# A nanobody against an alphaproteobacterial NUDIX protein

The surface covered by this nanobody lay on a NUDIX domain-containing protein from Alphaproteobacteria. It comprised one face of a helix, bearing alanine, methionine and tryptophan between glutamates, and neighbouring loops that offered charged side chains and exposed backbone.

Target sequence: MNVTTKPNGVLTRALEYLRPAFVQAAALCLREGPRGLEVMLVKTFRRRHWITPKGWPMKDMTLAEAAAMEAWEEAGVRGRLHPEPVGAFTYTKLKKSGLPVQCRPHVFRIDVETVAEDYPEADRRERQWFPLPEAIEAVHNPDLKAMLRQL

Starting nanobody: EVQLVESGGGLVQPGGSLRLSCAASGRIGNIRLMAWYRQAPGKGRELVAGIHDSGSTNYADSVKGRFTISRDNAKNTLYLQMNSLRPEDTAVYYCVAFSIEPPSASSKTLRYFFYWGQGTLVTVSS

Backbone model:
Amino acid sequence: MNVTTKPNGVLTRALEYLRPAFVQAAALCLREGPRGLEVMLVKTFRRRHWITPKGWPMKDMTLAEAAAMEAWEEAGVRGRLHPEPVGAFTYTKLKKSGLPVQCRPHVFRIDVETVAEDYPEADRRERQWFPLPEAIEAVHNPDLKAMLRQL
Amino acid sequence: EVQLVESGGGLVQPGGSLRLSCAASGRIGNIRLMAWYRQAPGKGRELVAGIHDSGSTNYADSVKGRFTISRDNAKNTLYLQMNSLRPEDTAVYYCVAFSIEPPSASSKTLRYFFYWGQGTLVTVSS
């Protein structure tokens, strides 16, 4: 009888928590609007959660520059990029294999000057301005909620 | 401030090759990255390949080993050599420039811009 041994659920979860989180960049897109300070959020494809635009680092670009690229790609946002991060958050992502991995986007402030209608993900990703109190309620991630409360 | 004009698209059979060109003009001194994006029918635009002002390159996984991005600085021209073309490479290809202005005396923030051209169509018929 051939017995296939797999790590038990507890051990597998412990090994996952020992892995370093994958670095990402995220954009905190802000403007002063008629309802006070407002935040541009985008909706994730699978879980349909509101979150900051985010993505992977690019070679020879700073994380801040990567955040600016994601703000444009996902939300059509341009403006003034703050080169120092304002914070970070962590979330769990499932790979195609089903393996959970942790991702840690470092968050960079963008003072929004223009919002385009024609941008890379315009026809497939929802974007929305939220007044800050509504943004705090709309985001799912607790670290990101806490970051928004500090604004 | 930056004008980008693409050329070189066309119809090609699977397994074939094309070379795209993008002529850049205007205020090009602040460009940090030039890139090719593509938009397949019914889809959004996706990054295909980029080349940083340092010369470093990035590629989408779907094109690695088949496409080569390059830049001729004397001509201010970006190229994309596309080999082993597949029907799923059918798209409008856009040249893109990402520029960042240096900080001003009064601010440490960096104003950034994205520019793109009108696109050139690549059709790979099965």

In the starting complex, binder Y37, V96, F114 and W116 gathered around target W72. The binder's CDR2 loop met target K59 and D60, while its CDR3 loop ran along target residues 77 to 82. Residues are numbered sequentially along each chain, not by an antibody scheme.

Nothing was measured in a laboratory: all structures were predicted, and each effect was judged from the computed interface. Each candidate was made from, and compared with, the best design so far, called the parent sequence.

## 1. L to K at position 110

In CDR3, L110 shared a main-chain hydrogen bond with target L81. Replacing it with lysine probably impaired binding severely, according to the prediction. The candidate could not be placed reliably on the target and was dropped. The contacts did not explain this, since lysine can form the same backbone bond.

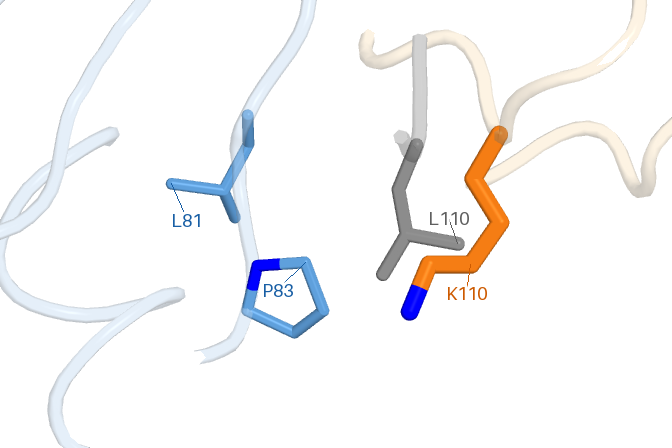
L to K at position 110, overlaid on the parent's pose, with the old side chain gray, the new one orange and target L81 and P83 blue. Here and below, any dashes link polar atoms that lie close in one sampled model; some don't hold up in repeat predictions, and the text doesn't count them.

## 2. S to V at position 56

S56 in CDR2 lay against target K59 and D60 and hydrogen-bonded to the latter. Predicted binding after the replacement was, tentatively, unchanged. Valine touched both residues without the hydrogen bond, which suggested that the hydroxyl was dispensable. The parent sequence was retained.

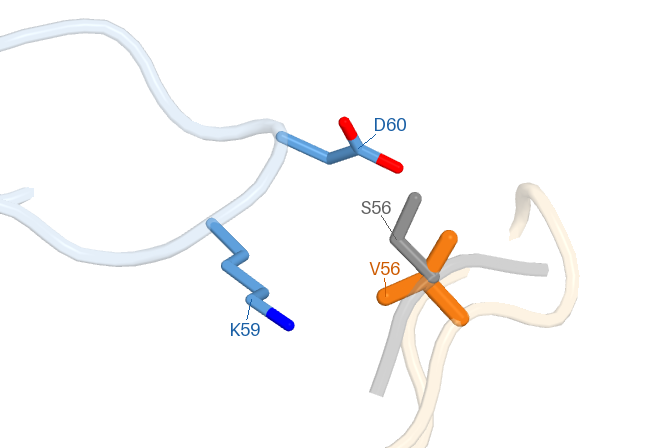
S to V at position 56, beside target K59 and D60.

## 3. T to V at position 109

T109 in CDR3 rested against target R80 and H82 and formed a hydrogen bond with R80. The model suggested that valine left affinity lower than before. It kept the packing but lost the bond. Because the two side chains are nearly the same shape, the missing hydroxyl was the likely cause, and threonine stayed.

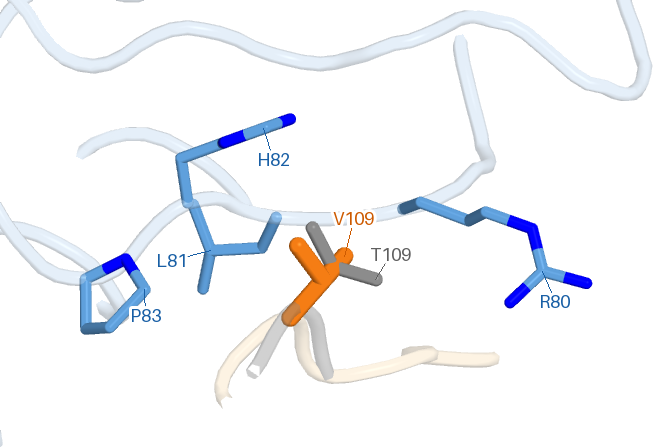
T to V at position 109, with target R80, L81, H82 and P83.

## 4. Y to F at position 112

Y112 in CDR3 sat among target A68, R78, G79, L81 and I110. Its hydroxyl bonded to the backbone of target V77, and its main chain to that of G79. Here phenylalanine raised predicted binding.

The ring kept its neighbours and the main-chain bond, giving up only the link to V77. Burying a hydroxyl means stripping it of water, and in this largely nonpolar pocket the hydrogen bond may not have repaid that cost. The candidate became the parent sequence.

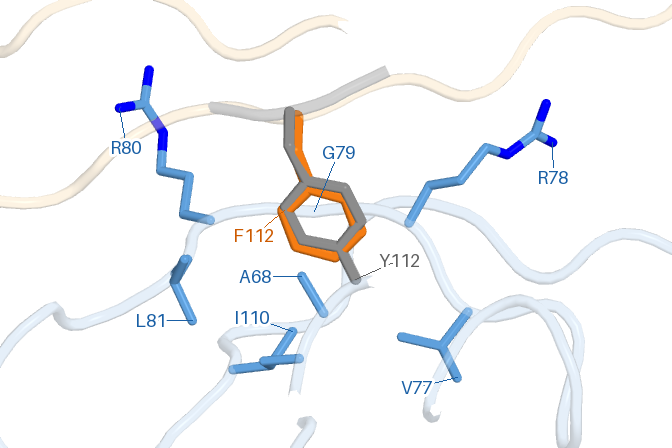
Y to F at position 112, among target A68, V77, R78, G79, L81 and I110.

## 5. R to Y at position 111

R111 in CDR3 touched target R80 and E113, lying close to the like charge of the first and forming a salt bridge with the second. For tyrosine, the model expected binding to fall.

The ring lay against target G79, R80 and E113 but made no salt bridge, and binder Y37 and V96 lost their packing with target W72. Local packing apparently could not substitute for an ion pair, and arginine was kept.

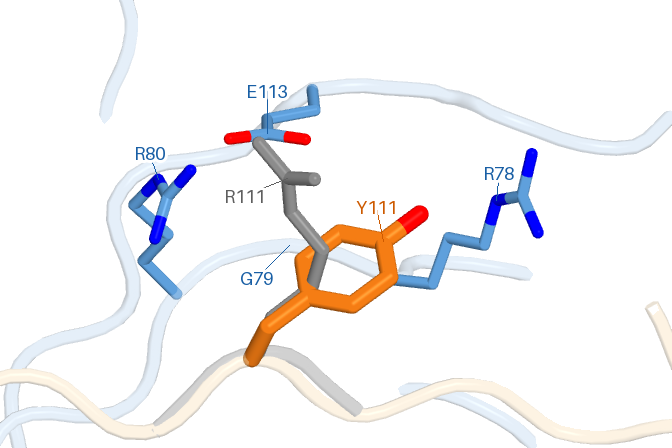
R to Y at position 111, near target R78, G79, R80 and E113.

## 6. R to I at position 111

The same arginine, paired with target E113, was next exchanged for isoleucine. As modelled, this probably impaired binding. Isoleucine touched only target R80, and binder T109 lost its hydrogen bond to that residue, although binder L110 gained contact with target L81. The lost polar interactions were a plausible cause, and the candidate was set aside.

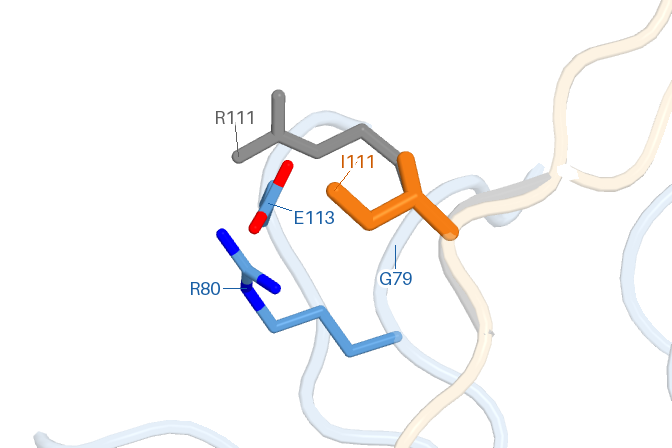
R to I at position 111, with target G79, R80 and E113.

## 7. S to R at position 107

S107 in CDR3 only grazed target R80. With arginine in its place, computed binding appeared reduced.

The new side chain found no lasting partner. Binder F98, T109 and L110 gained some packing, but the hydrogen bond from T109 to target R80 disappeared, as in candidate 3. The effect may therefore have been indirect, through a shift of the loop. Serine remained.

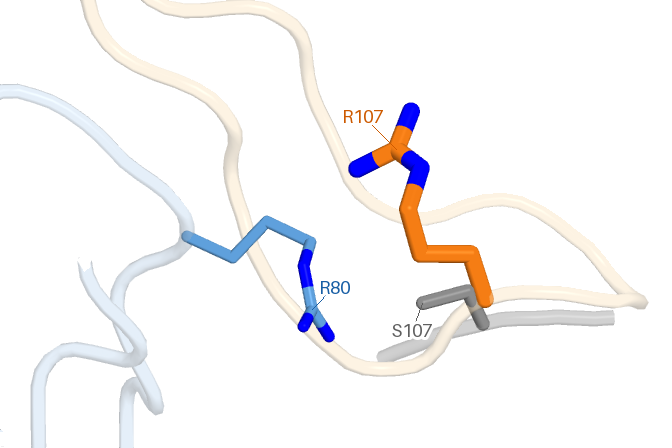
S to R at position 107, shown with target R80.

## 8. R to K at position 111

Lysine replaced the arginine that lay between target R80 and E113. The model suggested that affinity stayed about where it was. Lysine still touched R80 and preserved the salt bridge with E113, supporting the idea that an ion pair mattered more than arginine itself. The parent sequence did not change.

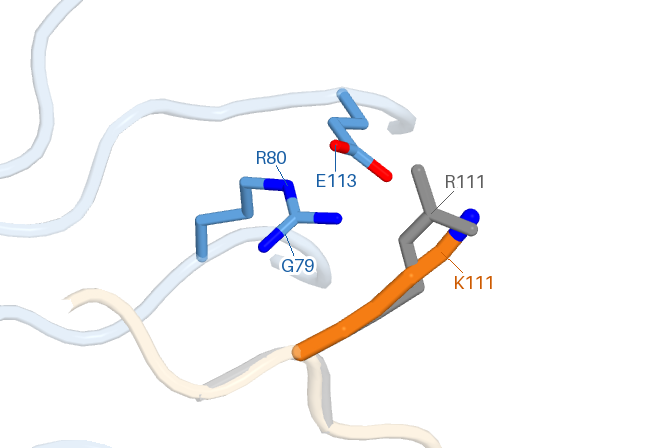
R to K at position 111, with target G79, R80 and E113.

## 9. Replacements at positions 32, 98, 107 and 112

This candidate combined R to K at position 32, F to E at position 98, S to K at position 107 and F to W at position 112. R32 in CDR1 had formed a salt bridge with target E65. In CDR3, F98 had covered target M61, E65 and A68, S107 had brushed target R80, and F112 had filled the pocket beside target L81.

The model expected binding to fall sharply, and the candidate was discarded. No dependable arrangement of the complex emerged. Glutamate may have been repelled by target E65, or tryptophan may have overfilled the pocket, but no single replacement could be blamed.

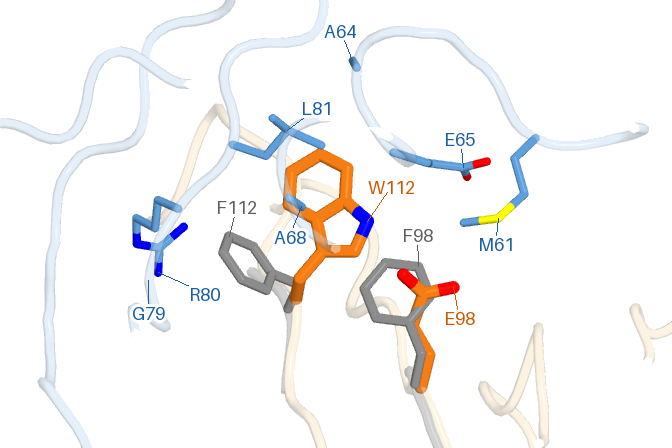
F to W at position 112 and F to E at position 98, overlaid on the parent's pose, with target M61, E65, A68, G79 and L81.

## 10. Replacements at positions 33, 56, 100 and 114

The replacements were L to V at position 33, S to T at position 56, I to L at position 100 and F to L at position 114. L33 in CDR1 had touched target M69, and S56 had met target K59 and D60. In CDR3, I100 had skimmed target E65 and L81, while F114 had lain across target A68, M69 and W72.

In the prediction, the set probably impaired binding greatly, and it was not kept. T56 retained the bond to target D60 and L100 met target E65, but V33 touched target M61 instead of M69, and L114 reached only target W72. Thinner coverage of the helix was a plausible reason, though the effects were not separated.

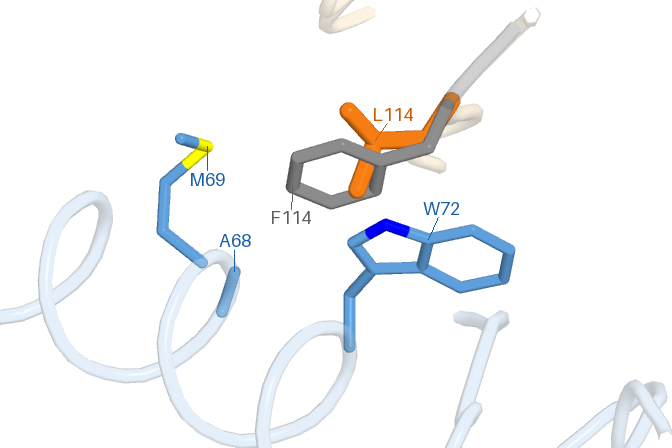
F to L at position 114, facing target A68, M69 and W72.

## 11. Replacements at positions 34, 54, 108 and 109

This candidate carried M to L at position 34, S to T at position 54, K to P at position 108 and T to I at position 109. M34 in CDR1 had no persistent target contact, and S54 in CDR2 bonded to target D60. In CDR3, K108 lightly touched target L81 and P83, and T109 bonded to target R80.

Here the combination lowered predicted binding and was rejected. L34 stayed off the target, T54 kept its bond, and P108 settled against target P83. I109 still touched target R80 and H82 but lacked the hydrogen bond, a loss that candidate 3 suggested could have been enough.

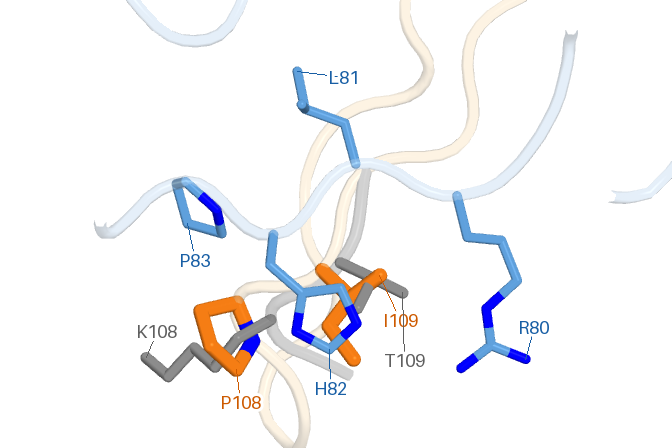
T to I at position 109 and K to P at position 108, along target R80, L81, H82 and P83.

## 12. F to D at position 113

F113 in CDR3 made no sustained contact with the target. For aspartate, the model expected binding to rise.

D113 formed a salt bridge with target R78. Binder E101 also paired with target R80, and binder T109 gained contact with target L81. An idle hydrophobic group had given way to a charge complementary to this basic loop, which probably explained the gain. This became the parent sequence.

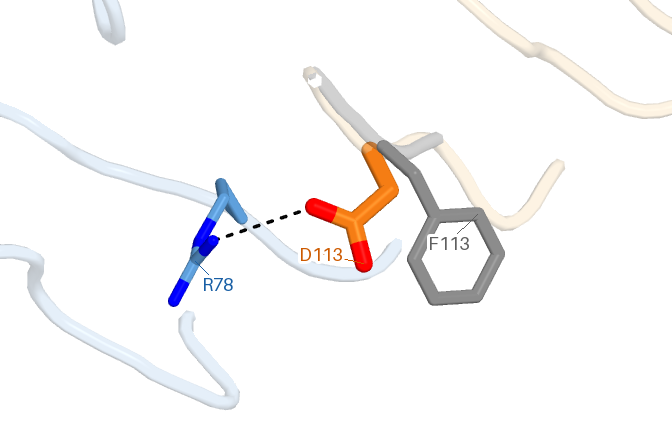
F to D at position 113, beside target R78.

## 13. F to D at position 114

The neighbouring F114 covered target A68, M69 and W72. Aspartate there probably caused a large loss of binding in the model, which found no trustworthy placement for the candidate. The likely reason was that a broad nonpolar contact had been traded for a charge that is costly to bury. Phenylalanine stayed.

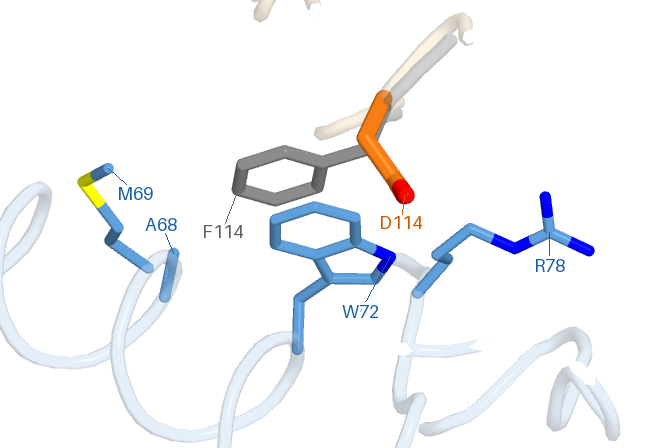
F to D at position 114, overlaid on the parent's pose, with target A68, M69, W72 and R78.

## 14. L to R at position 110

L110 still held its main-chain bond with target L81. After replacement by arginine, predicted binding seemed unchanged, and the parent sequence stood.

R110 kept that bond and added a salt bridge with target E65, while binder F112 lost a contact with target R80. These changes may have offset each other. Positive charge alone thus seemed not to account for the result with lysine in candidate 1.

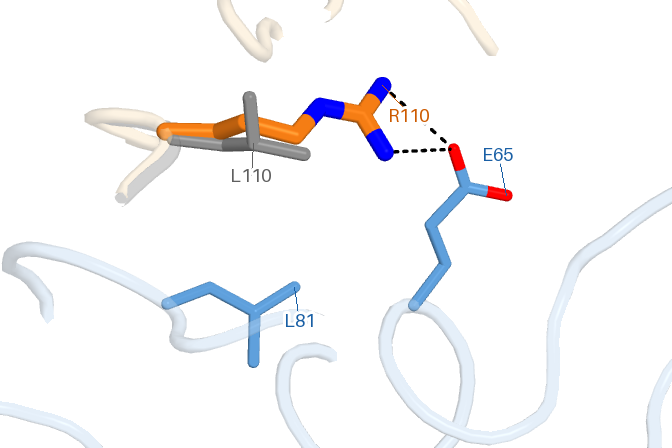
L to R at position 110, with target E65 and L81.

## 15. Replacements at positions 33, 34, 52 and 110

This candidate joined L to F at position 33, M to L at position 34, H to L at position 52 and L to R at position 110. L33 had touched target M69, M34 had lacked a stable partner, and L110 had bonded to target L81. H52 in CDR2 had lain against target D60 and M61, bonding to the backbone of D60.

The model suggested that affinity was higher than before, and all four replacements entered the parent sequence. F33 spanned target M58, M61 and M69, L52 touched target D60, R110 paired with target E65, and L34 remained out of contact. Binder R32 gained a bond to the backbone of target D60 and binder L47 reached target M58, while binder S54 lost its bond to D60.

Aromatic rings suit methionine-rich surfaces, but the credit belonged to the set. Only R110 had been tried alone, with no clear effect.

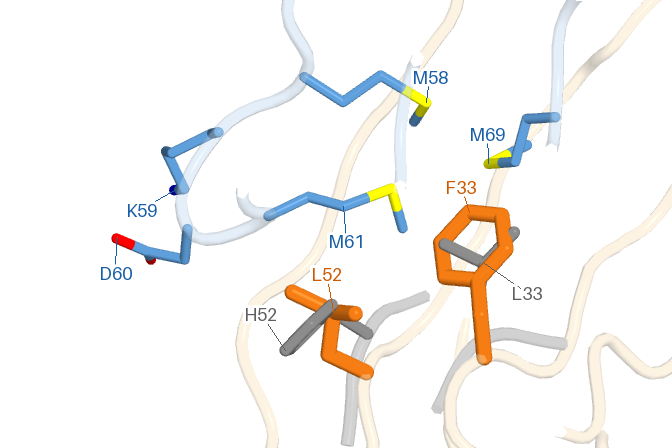
L to F at position 33 and H to L at position 52, with target M58, K59, D60, M61 and M69.

## 16. F to I at position 33

F33 now lay against target M58, M61 and M69. Here isoleucine kept computed binding steady. It touched only M61, and binder F98 lost contact with target M69, so the ring's wider reach was apparently not essential in this setting. The parent sequence kept phenylalanine.

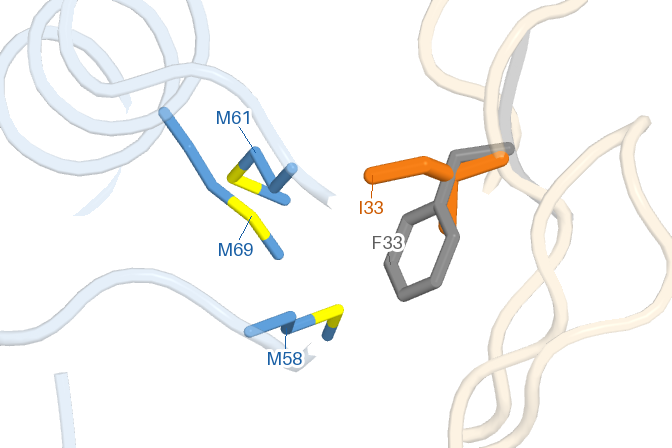
F to I at position 33, among target M58, M61 and M69.

## 17. N to Y at position 58

Binder N58 in CDR2 touched target M58 and bonded to the backbone of target K59. For tyrosine, the model expected binding to hold. The ring maintained the methionine contact without the hydrogen bond, which suggested that the bond contributed little. The replacement was not carried forward.

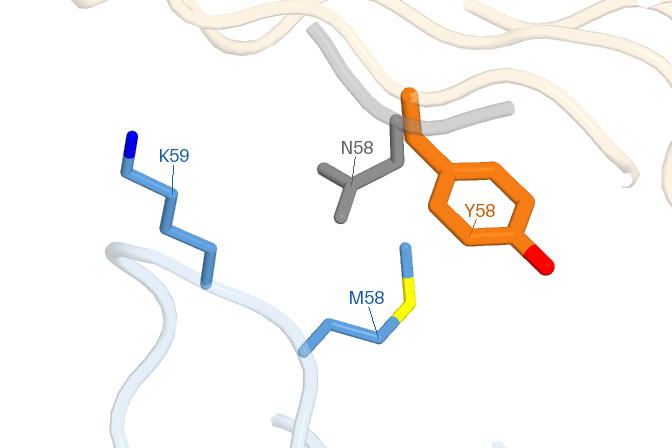
N to Y at position 58, beside target M58 and K59.

## 18. R to E at position 111

R111 remained paired with target E113 and close to target R80. Reversing its charge with glutamate probably made no difference to modelled binding, and arginine was retained.

E111 formed a salt bridge with R80 and now had E113 as its like-charged neighbour. With opposite charges side by side on the target, either sign could apparently find a partner, as uncharged tyrosine and isoleucine could not.

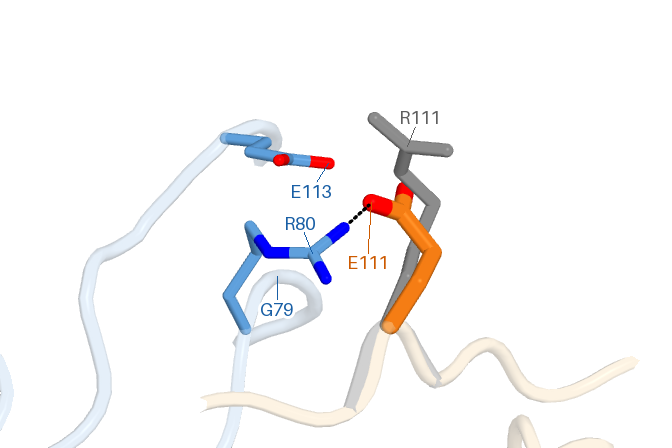
R to E at position 111, with target G79, R80 and E113.

## The resulting design

Candidate 15 was the best overall, with predicted binding far better than at the start. It carried F33, L34, L52, R110, F112 and D113 in place of the original residues.

Final sequence: EVQLVESGGGLVQPGGSLRLSCAASGRIGNIRFLAWYRQAPGKGRELVAGILDSGSTNYADSVKGRFTISRDNAKNTLYLQMNSLRPEDTAVYYCVAFSIEPPSASSKTRRFDFYWGQGTLVTVSS

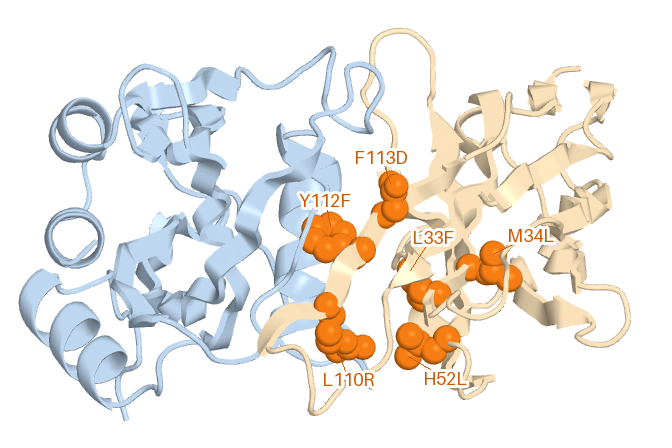
The whole final complex, with the target pale blue, the binder pale orange and the side chains that differ from the start as orange spheres.

## What the target asked of a binder

The predictions favored a nonpolar centre. Binder F114 and F98 covered the helix around target A68 and M69, and binder Y37, V96 and W116 flanked target W72. In the pocket lined by target A68, L81 and I110, phenylalanine was preferred to tyrosine at binder position 112.

Around that centre, they favored polar groups matched to the target: a threonine hydroxyl at position 109 for target R80, an aspartate at 113 for target R78, and a charge of either sign at 111. Main-chain bonds from positions 110 and 112 aligned CDR3 with target L81 and G79. Position 33 accepted phenylalanine or isoleucine, and positions 56 and 58 could each forgo a hydrogen bond.

The changes to avoid, by these predictions, were aspartate at 114, loss of the hydroxyl at 109, uncharged residues at 111, arginine at 107 and lysine at 110, although arginine was tolerated there. Combinations that shrank, enlarged or charged the central aromatic residues also fared very poorly.